Scientist: The target is an Acinetobacter toxin of the RelE/ParE family, from a type II toxin-antitoxin system: MPQVILTRNALNDLSRLKVFLQTKNPEAAKEAVITIRSHLKELATTPLAHVPDDERPDFRILIIPFGSSGYKAWYRYKTGEDVVIVSIKHQREDAY

The starting binder is a nanobody: DVQLVESGGGLVQAGGSLRLSCAASGFTSGIEVSYWGRQAPGKGREWVSFIKIKTGKIAYASSVKGRFTISRDNAKNTLYLQMNNLKPEDTALYYCAKIYRRSGFLRESWGQGTQVTVSS

Modelled complex:
Amino acid sequence: MPQVILTRNALNDLSRLKVFLQTKNPEAAKEAVITIRSHLKELATTPLAHVPDDERPDFRILIIPFGSSGYKAWYRYKTGEDVVIVSIKHQREDAY
Amino acid sequence: DVQLVESGGGLVQAGGSLRLSCAASGFTSGIEVSYWGRQAPGKGREWVSFIKIKTGKIAYASSVKGRFTISRDNAKNTLYLQMNNLKPEDTALYYCAKIYRRSGFLRESWGQGTQVTVSS
């Protein structure tokens, strides 16, 4: 079973998302991080389930609902390798 | 929410054909991607084919390209997968899925799946 590895950029994204919510709603910030990490962990069992990205066919998008909103994670996976999380964004940030 | 119900699975001999259907109901406006995936025994889920609604882009996993054809009937809110020249390795639970935008946010729904078994 592949491991799920976060890049430095993905770790920075997660920290940024937590800090943003922490100042507004500390309980939501805790729950958002838990929810994001739980969805990322599931990729170890279903890394090929998600639709490839148009521009980067080795990359896939994971949709992470959270309350009335949500996040997206971009990850890379090749069979026999680990799952690599490249970016995590709130859906309202939507440059990705 | 979008509800999805697959049908058309069954037992078929190698070289045979099946057509899967996926009926969508509930909140069907805002669908951006419609796709098929499958889960073979002892393996994880994998995508098979998609249609991106705005662009009309269609793609296939390499293992099925040239044998499977995805299509849709918007009037019936139904997605199809025509599977030709079936092989034993195509044996799997086939499910449809949709990515849709509701109140500005993307959501994803999956059906329960329909079993396809290909005998040699």
């Amino acid at each position: 079973m592949p491991q799920v590895i976060l890049t430095r950029n993905a770790l920075n994204d997660l920290s940024r998302l937590k800090v943003f919510l922490q100042t507004k709603n500390p309980e939501a910030a805790k729950e958002a991080v838990i929810t994001i990490r739980s969805h990322l962990k599931e990729l170890a069992t279903t890394p090929l389930a998600h639709v490839p990205d148009d521009e980067r066919p080795d990359f896939r998008i994971l949709i992470i609902p959270f309350g009335s909103s949500g996040y997206k994670a971009w990850y890379r996976y090749k069979t026999g390798e680990d799952v690599v999380i490249v970016s995590i964004k709130h859906q309202r940030e939507d440059a990705y | 929410d979008v509800q999805l119900v697959e049908s058309g699975g069954g037992l078929v001999q190698a070289g045979g054909s099946l057509r899967l259907s996926c009926a969508a109901s509930g909140f069907t406006s805002g669908i951006e991607v419609s796709y098929w995936g499958r889960q073979a025994p002892g393996k994880g889920r994998e995508w098979v084919s998609f249609i991106k609604i705005k662009t009309g882009k269609i793609a296939y996993a390499s293992s099925v390209k040239g044998r499977f054809t995805i299509s849709r009937d918007n009037a019936k809110n139904t997605l199809y997968l025509q599977m030709n020249n079936l092989k034993p390795e195509d044996t799997a639970l086939y499910y449809c899925a949709k990515i849709y935008r509701r109140s500005g946010f993307l959501r994803e729904s999956w059906g329960q799946g329909t079993q396809v078994t290909v005998s040699s």

How does it sit?

Colleague: Every structure and binding outcome here is computed rather than measured. Numbering is sequential along each chain, without an antibody scheme.

The binder's framework residues Arg45 and Trp47 form backbone hydrogen bonds with target Ala49 and Leu48. Binder Tyr35 and Phe50 cover target Val51, while Lys52 and Lys57 in CDR2 form salt bridges with target Asp54. CDR3 lies across the target's Ile63 to Ser69 and His90 to Arg92 stretches.

Scientist: In CDR3, Arg101 has no steady contact, while Leu106 touches target Ile63 and Gln91, hydrogen-bonding to the latter through its backbone. Does Arg101His/Leu106Phe enhance predicted affinity?

Colleague: No, it is greatly diminished. No reliable pose emerges, and the two changes' effects can't be separated.

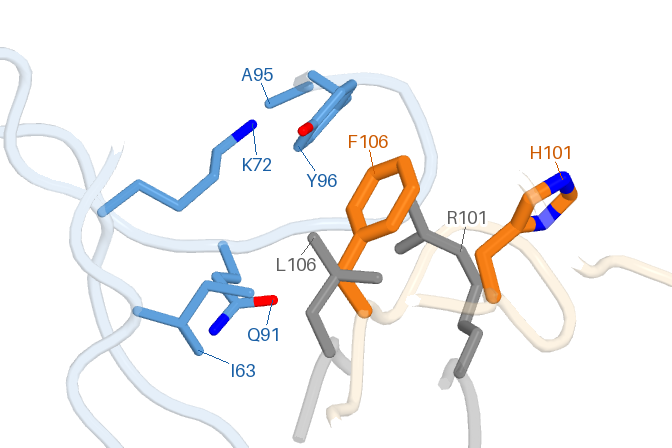
Arg101His/Leu106Phe near target Ile63 and Gln91, with old side chains gray, new ones orange and target residues blue. Dashes in these pictures mark polar contacts in a single prediction; the discussion ignores those that don't recur across predictions.

Scientist: Binder Phe105 touches target Ser69, His90, Gln91 and Arg92. Suppose Phe105Gln/Leu106Arg were present. Would predicted binding be poorer?

Colleague: Yes, much poorer, with no dependable placement. Making two hydrophobic residues polar probably costs their packing.

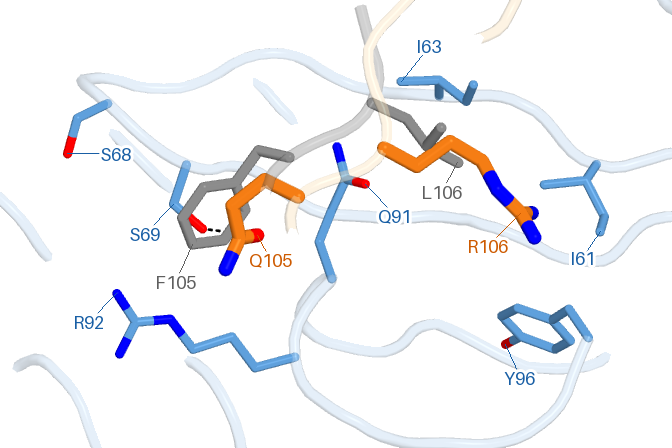
Phe105Gln/Leu106Arg near target Ile63, Ser69 and Gln91.

Scientist: Is Leu106Gly, which removes the side chain against target Ile63, a predicted upgrade or downgrade?

Colleague: A large downgrade, leaving the pose uncertain. Glycine offers little to pack and may loosen the loop.

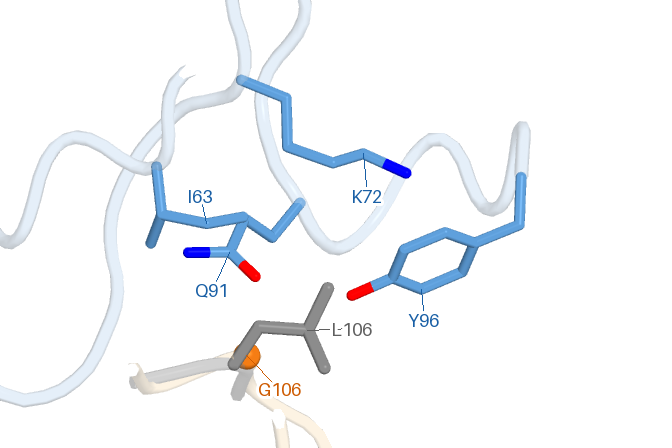
Leu106Gly near target Ile63 and Gln91.

Scientist: Binder Arg107 rests on target Pro65 and hydrogen-bonds to the backbone of Gly67, Ser68 and Ser69. Does Arg107Ala enhance computed affinity?

Colleague: No, it is comparable, so the start remains the current lead. Alanine makes no steady contact, and some contacts elsewhere go too, though binder Lys52 gains a hydrogen bond to target Pro52's backbone. That doesn't clearly explain the tolerance.

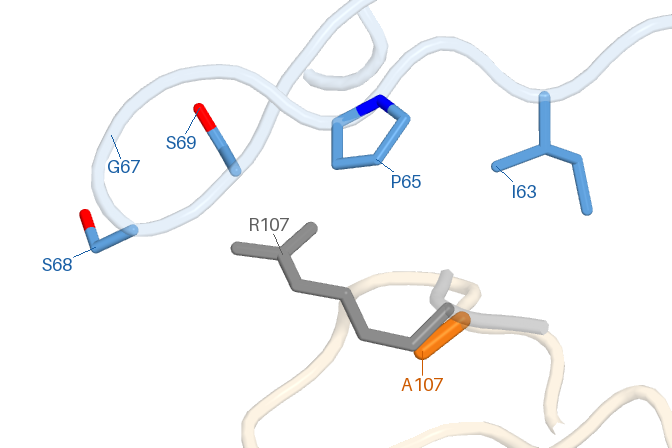
Arg107Ala near target Pro65 and Gly67 to Ser69.

Scientist: Suppose Phe105Tyr added a hydroxyl to the ring against target Ser69 and His90 to Arg92. Would modelled binding be poorer?

Colleague: No, better, and this mutant becomes the current lead. Tyrosine keeps the same partners, while binder Leu106 stops packing against target Gln91. The hydroxyl may suit these polar loops, though no new contact establishes that.

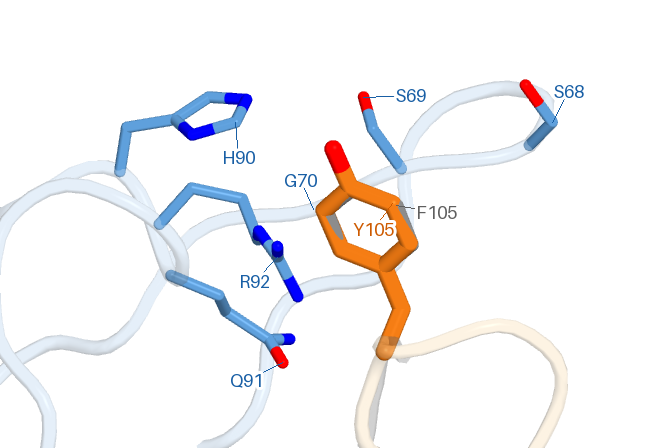
Phe105Tyr near target Ser69 and His90 to Arg92.

Scientist: That tyrosine spans two target loops. Is Tyr105Met a predicted upgrade or downgrade?

Colleague: A steep downgrade. Methionine touches only target Ser68 and Ser69, and binder Arg107 loses target Pro65, Gly67 and Ser68. A flexible chain probably can't brace both loops as a flat ring does.

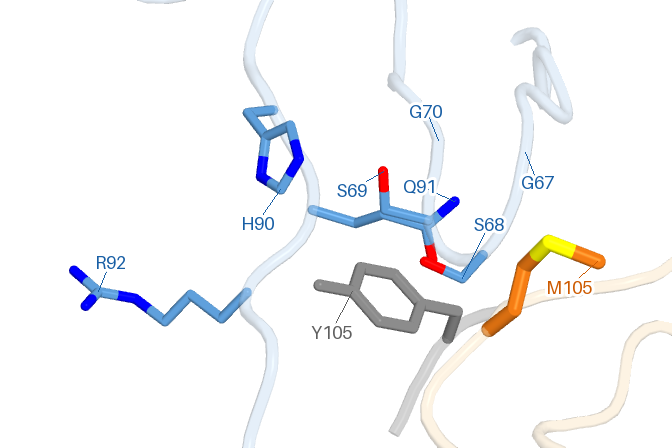
Tyr105Met near target Ser68, Ser69 and His90 to Arg92.

Scientist: Tyr105Leu/Leu106Asn replaces that ring and the leucine on target Ile63. Is predicted affinity enhanced?

Colleague: No, sharply diminished, without a trustworthy pose. Losing the ring, putting an amide beside a hydrophobic residue, or both could be responsible.

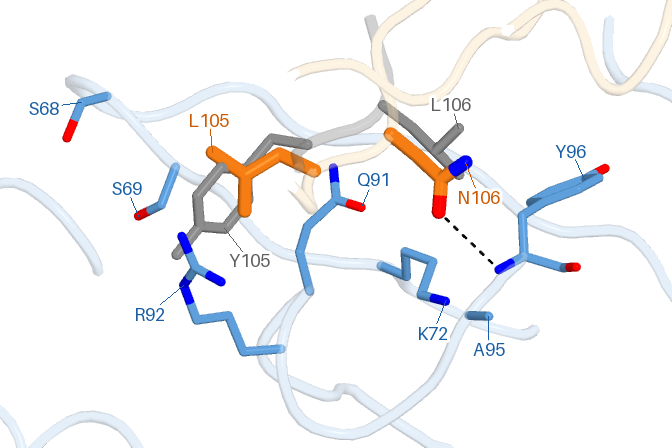
Tyr105Leu/Leu106Asn near target Ser69, Lys72 and Gln91.

Scientist: Ile99 in CDR3 also touches target Ile63. With Ile99Val, would you expect a poorer binder?

Colleague: No, one predicted to be about as good, and the change isn't kept. Valine still reaches target Ile63, so the extra carbon seems dispensable.

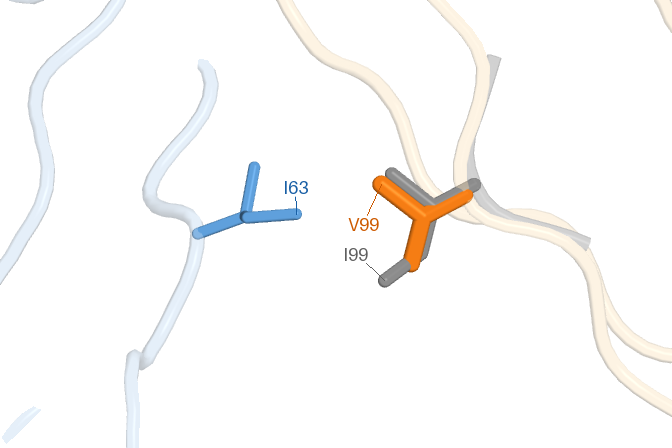
Ile99Val beside target Ile63.

Scientist: Binder Leu106 still packs against target Ile63 and bonds to Gln91. Is Leu106Tyr a computed upgrade or downgrade?

Colleague: A large downgrade. Tyrosine keeps both interactions and adds packing against target Gln91, so the contacts don't explain it. Perhaps the ring fits this space awkwardly.

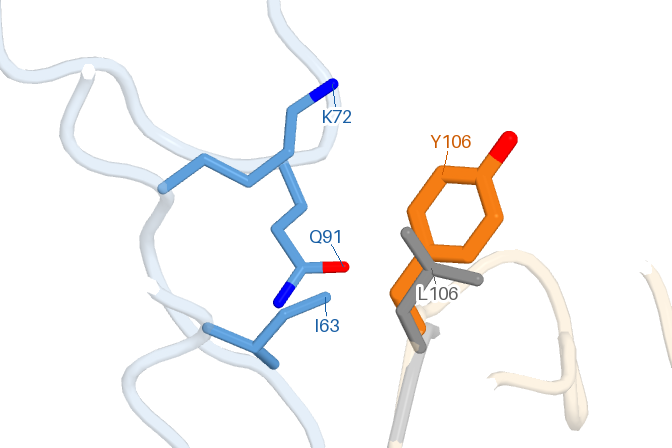
Leu106Tyr near target Ile63, Lys72 and Gln91.

Scientist: Tyr105His/Arg107Glu alters both residues holding the target loop around Ser69. Does it enhance modelled affinity?

Colleague: No, that falls greatly, and the placement is uncertain. The smaller ring and the reversed charge could each contribute.

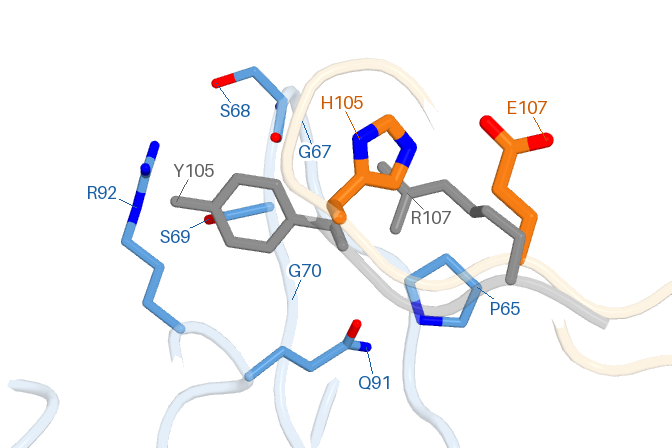
Tyr105His/Arg107Glu near target Pro65, Ser69 and Arg92.

Scientist: Suppose Arg107Asp alone replaced the arginine bonded to that loop's backbone. Would predicted binding suffer?

Colleague: Yes, severely, with no reliable pose. Since alanine is tolerated, losing arginine seems an insufficient reason. A negative charge may sit badly beside backbone carbonyl oxygens.

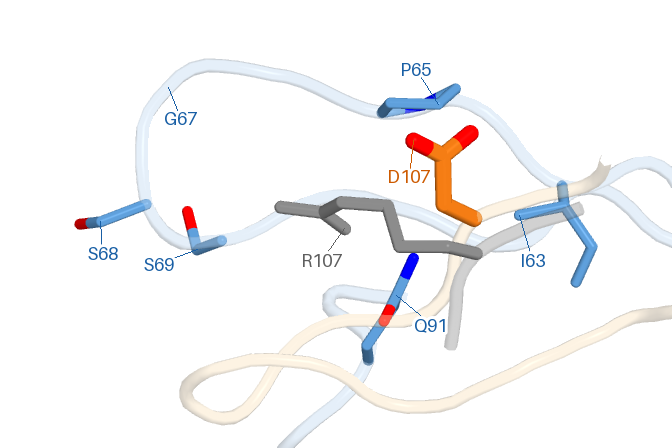
Arg107Asp near target Pro65 and Gly67 to Ser69.

Scientist: Ile99Tyr/Leu106Phe makes both residues on target Ile63 aromatic. Is that a predicted upgrade or downgrade?

Colleague: A major downgrade, with no convincing placement. Crowding is plausible, though neither change is isolated.

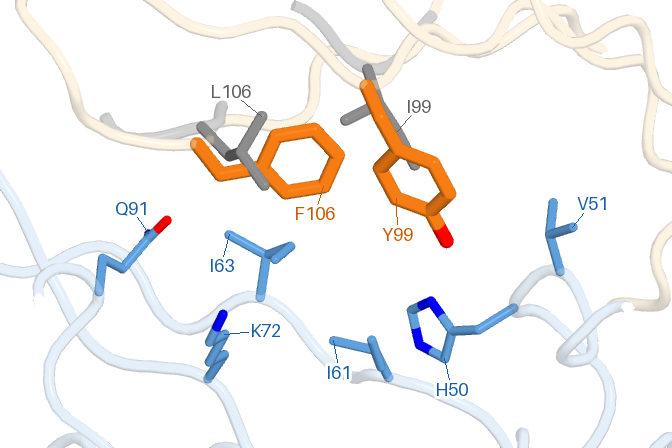
Ile99Tyr/Leu106Phe near target His50, Ile63 and Gln91.

Scientist: Arg107Gln puts a neutral amide where arginine meets target Pro65 and the following loop. Is computed affinity enhanced?

Colleague: No, greatly diminished. Glutamine holds no steady contact, and binder Lys52 gains a bond to target Pro52's backbone. Both also happen with alanine, so the difference remains unexplained.

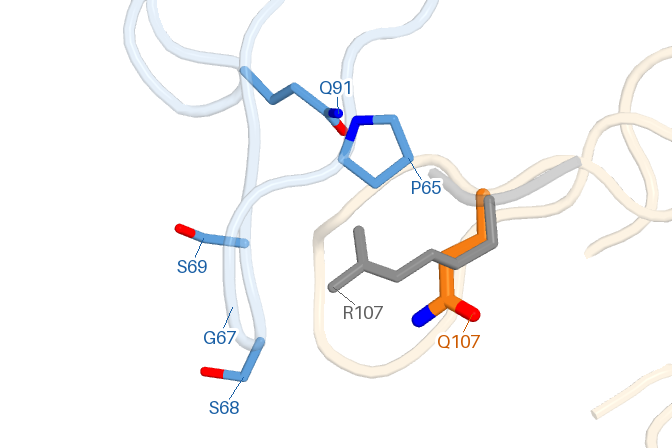
Arg107Gln near target Pro65 and Gly67 to Ser69.

Scientist: In CDR2, Lys52 lies against target Asp54 in a salt bridge. Suppose Lys52Arg were present. Would predicted binding be poorer?

Colleague: No, far better, making this mutant the current lead. Arginine keeps those contacts and adds a hydrogen bond to target Pro52's backbone. Its broad guanidinium group probably serves both partners more readily than lysine's single amine.

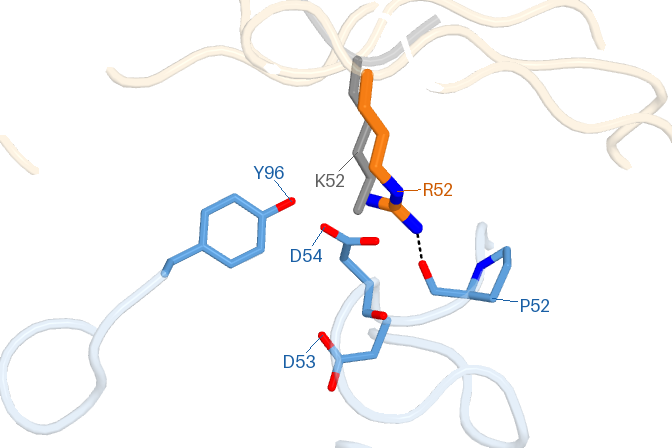
Lys52Arg near target Pro52, Asp53 and Asp54.

Scientist: Is Arg52Leu, replacing that link to target Pro52 and Asp54, a modelled upgrade or downgrade?

Colleague: A large downgrade. Leucine still touches target Asp54 but forms neither the salt bridge nor the hydrogen bond, suggesting that packing alone is insufficient here.

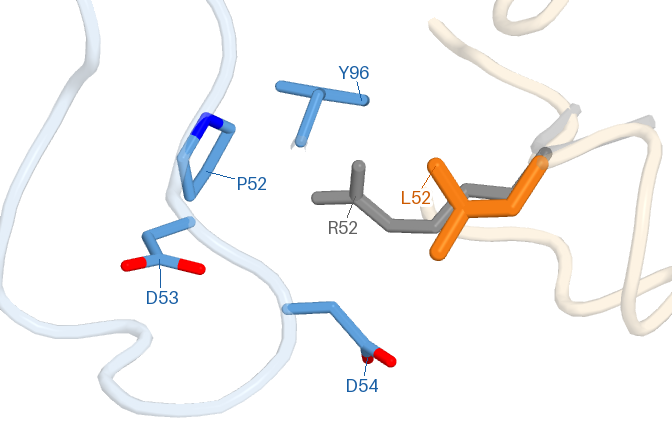
Arg52Leu near target Pro52 and Asp54.

Scientist: Ser29 in CDR1 has no steady contact, and Glu108 in CDR3 only grazes target His50 and Ile63. Does Ser29Gly/Glu108Leu enhance predicted affinity?

Colleague: Yes, and both changes join the current lead. The glycine makes no steady contact either, and the leucine brushes the same pair. Binder Tyr35 gains a hydrogen bond to target Ala49's backbone, while binder Tyr105 and Arg107 lose bonds to target Arg92 and Ser68, respectively. Removing a charge near target Ile63 might help, but neither change can take the credit alone.

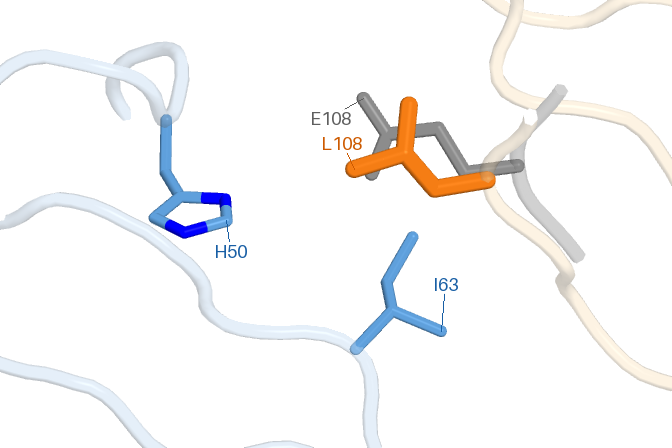
Glu108Leu near target His50 and Ile63.

Scientist: Phe50 in CDR2 covers target Val51 and Pro52. With Phe50Tyr, would computed binding be poorer?

Colleague: No, about as good, so phenylalanine stays. Tyrosine covers the same pair, although binder Lys57 loses its salt bridge to target Asp54. The shared ring probably does the work.

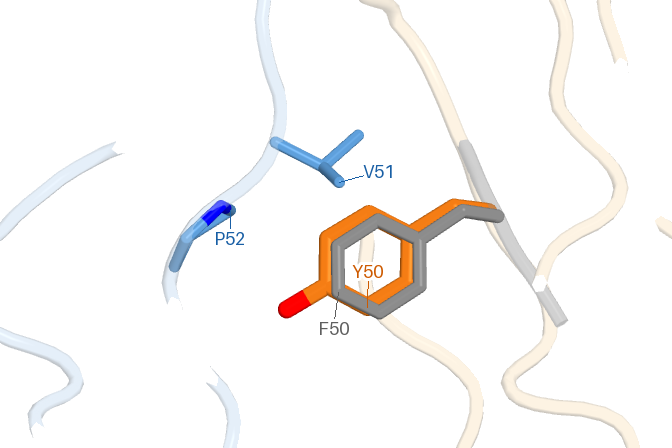
Phe50Tyr beside target Val51 and Pro52.

Scientist: Binder Tyr105 now touches target Ser68, Ser69 and His90 to Arg92. Is Tyr105Ser a predicted upgrade or downgrade?

Colleague: A downgrade. Serine touches target Ser69 and hydrogen-bonds to its backbone, and binder Leu106 picks up target Lys72. That apparently doesn't make up for the ring's reach across both loops.

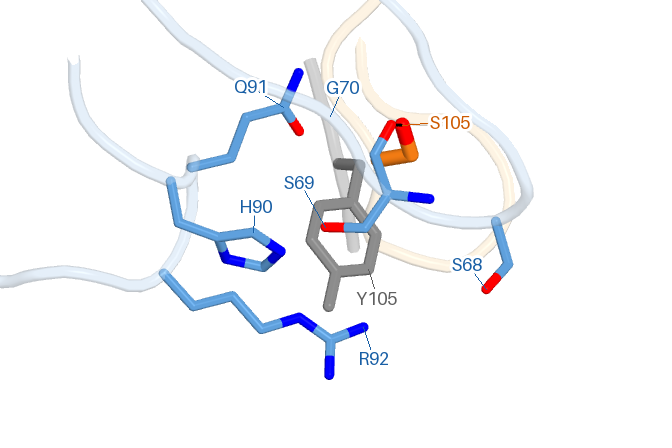
Tyr105Ser near target Ser69 and His90 to Arg92.

Scientist: Which design comes out best overall?

Colleague: Ser29Gly/Lys52Arg/Phe105Tyr/Glu108Leu, which has a confidently modelled interface and is predicted to bind far better than the start: DVQLVESGGGLVQAGGSLRLSCAASGFTGGIEVSYWGRQAPGKGREWVSFIRIKTGKIAYASSVKGRFTISRDNAKNTLYLQMNNLKPEDTALYYCAKIYRRSGYLRLSWGQGTQVTVSS

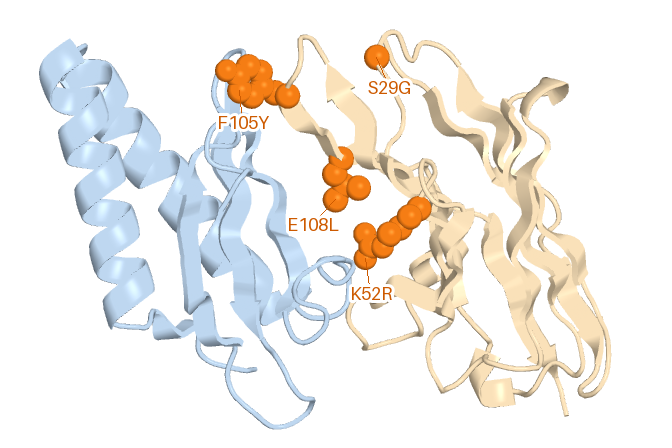
The final complex, with the target pale blue, the binder pale orange and side chains that differ from the start as orange spheres.

Scientist: So what does this target want from a binder?

Colleague: The predictions favor arginine at binder position 52, reaching both target Asp54 and the backbone of Pro52. At binder position 105 they favor an aromatic ring spanning two target loops, with tyrosine ahead of phenylalanine. Against target Ile63 they favor aliphatic side chains: leucine at 106, and isoleucine or valine at 99.

Phenylalanine or tyrosine serves at binder position 50, near the framework's backbone bonds to target Leu48 and Ala49. Binder Gly29 and Leu108 are supported only as a pair. Arginine suits binder position 107, though alanine is comparable in the starting design.

On the binder, the predictions argue against leucine at 52, methionine or serine at 105, glycine or tyrosine at 106, and aspartate or glutamine at 107. Position 106 looks especially restrictive, since every mutant that replaces its leucine is predicted to bind far worse.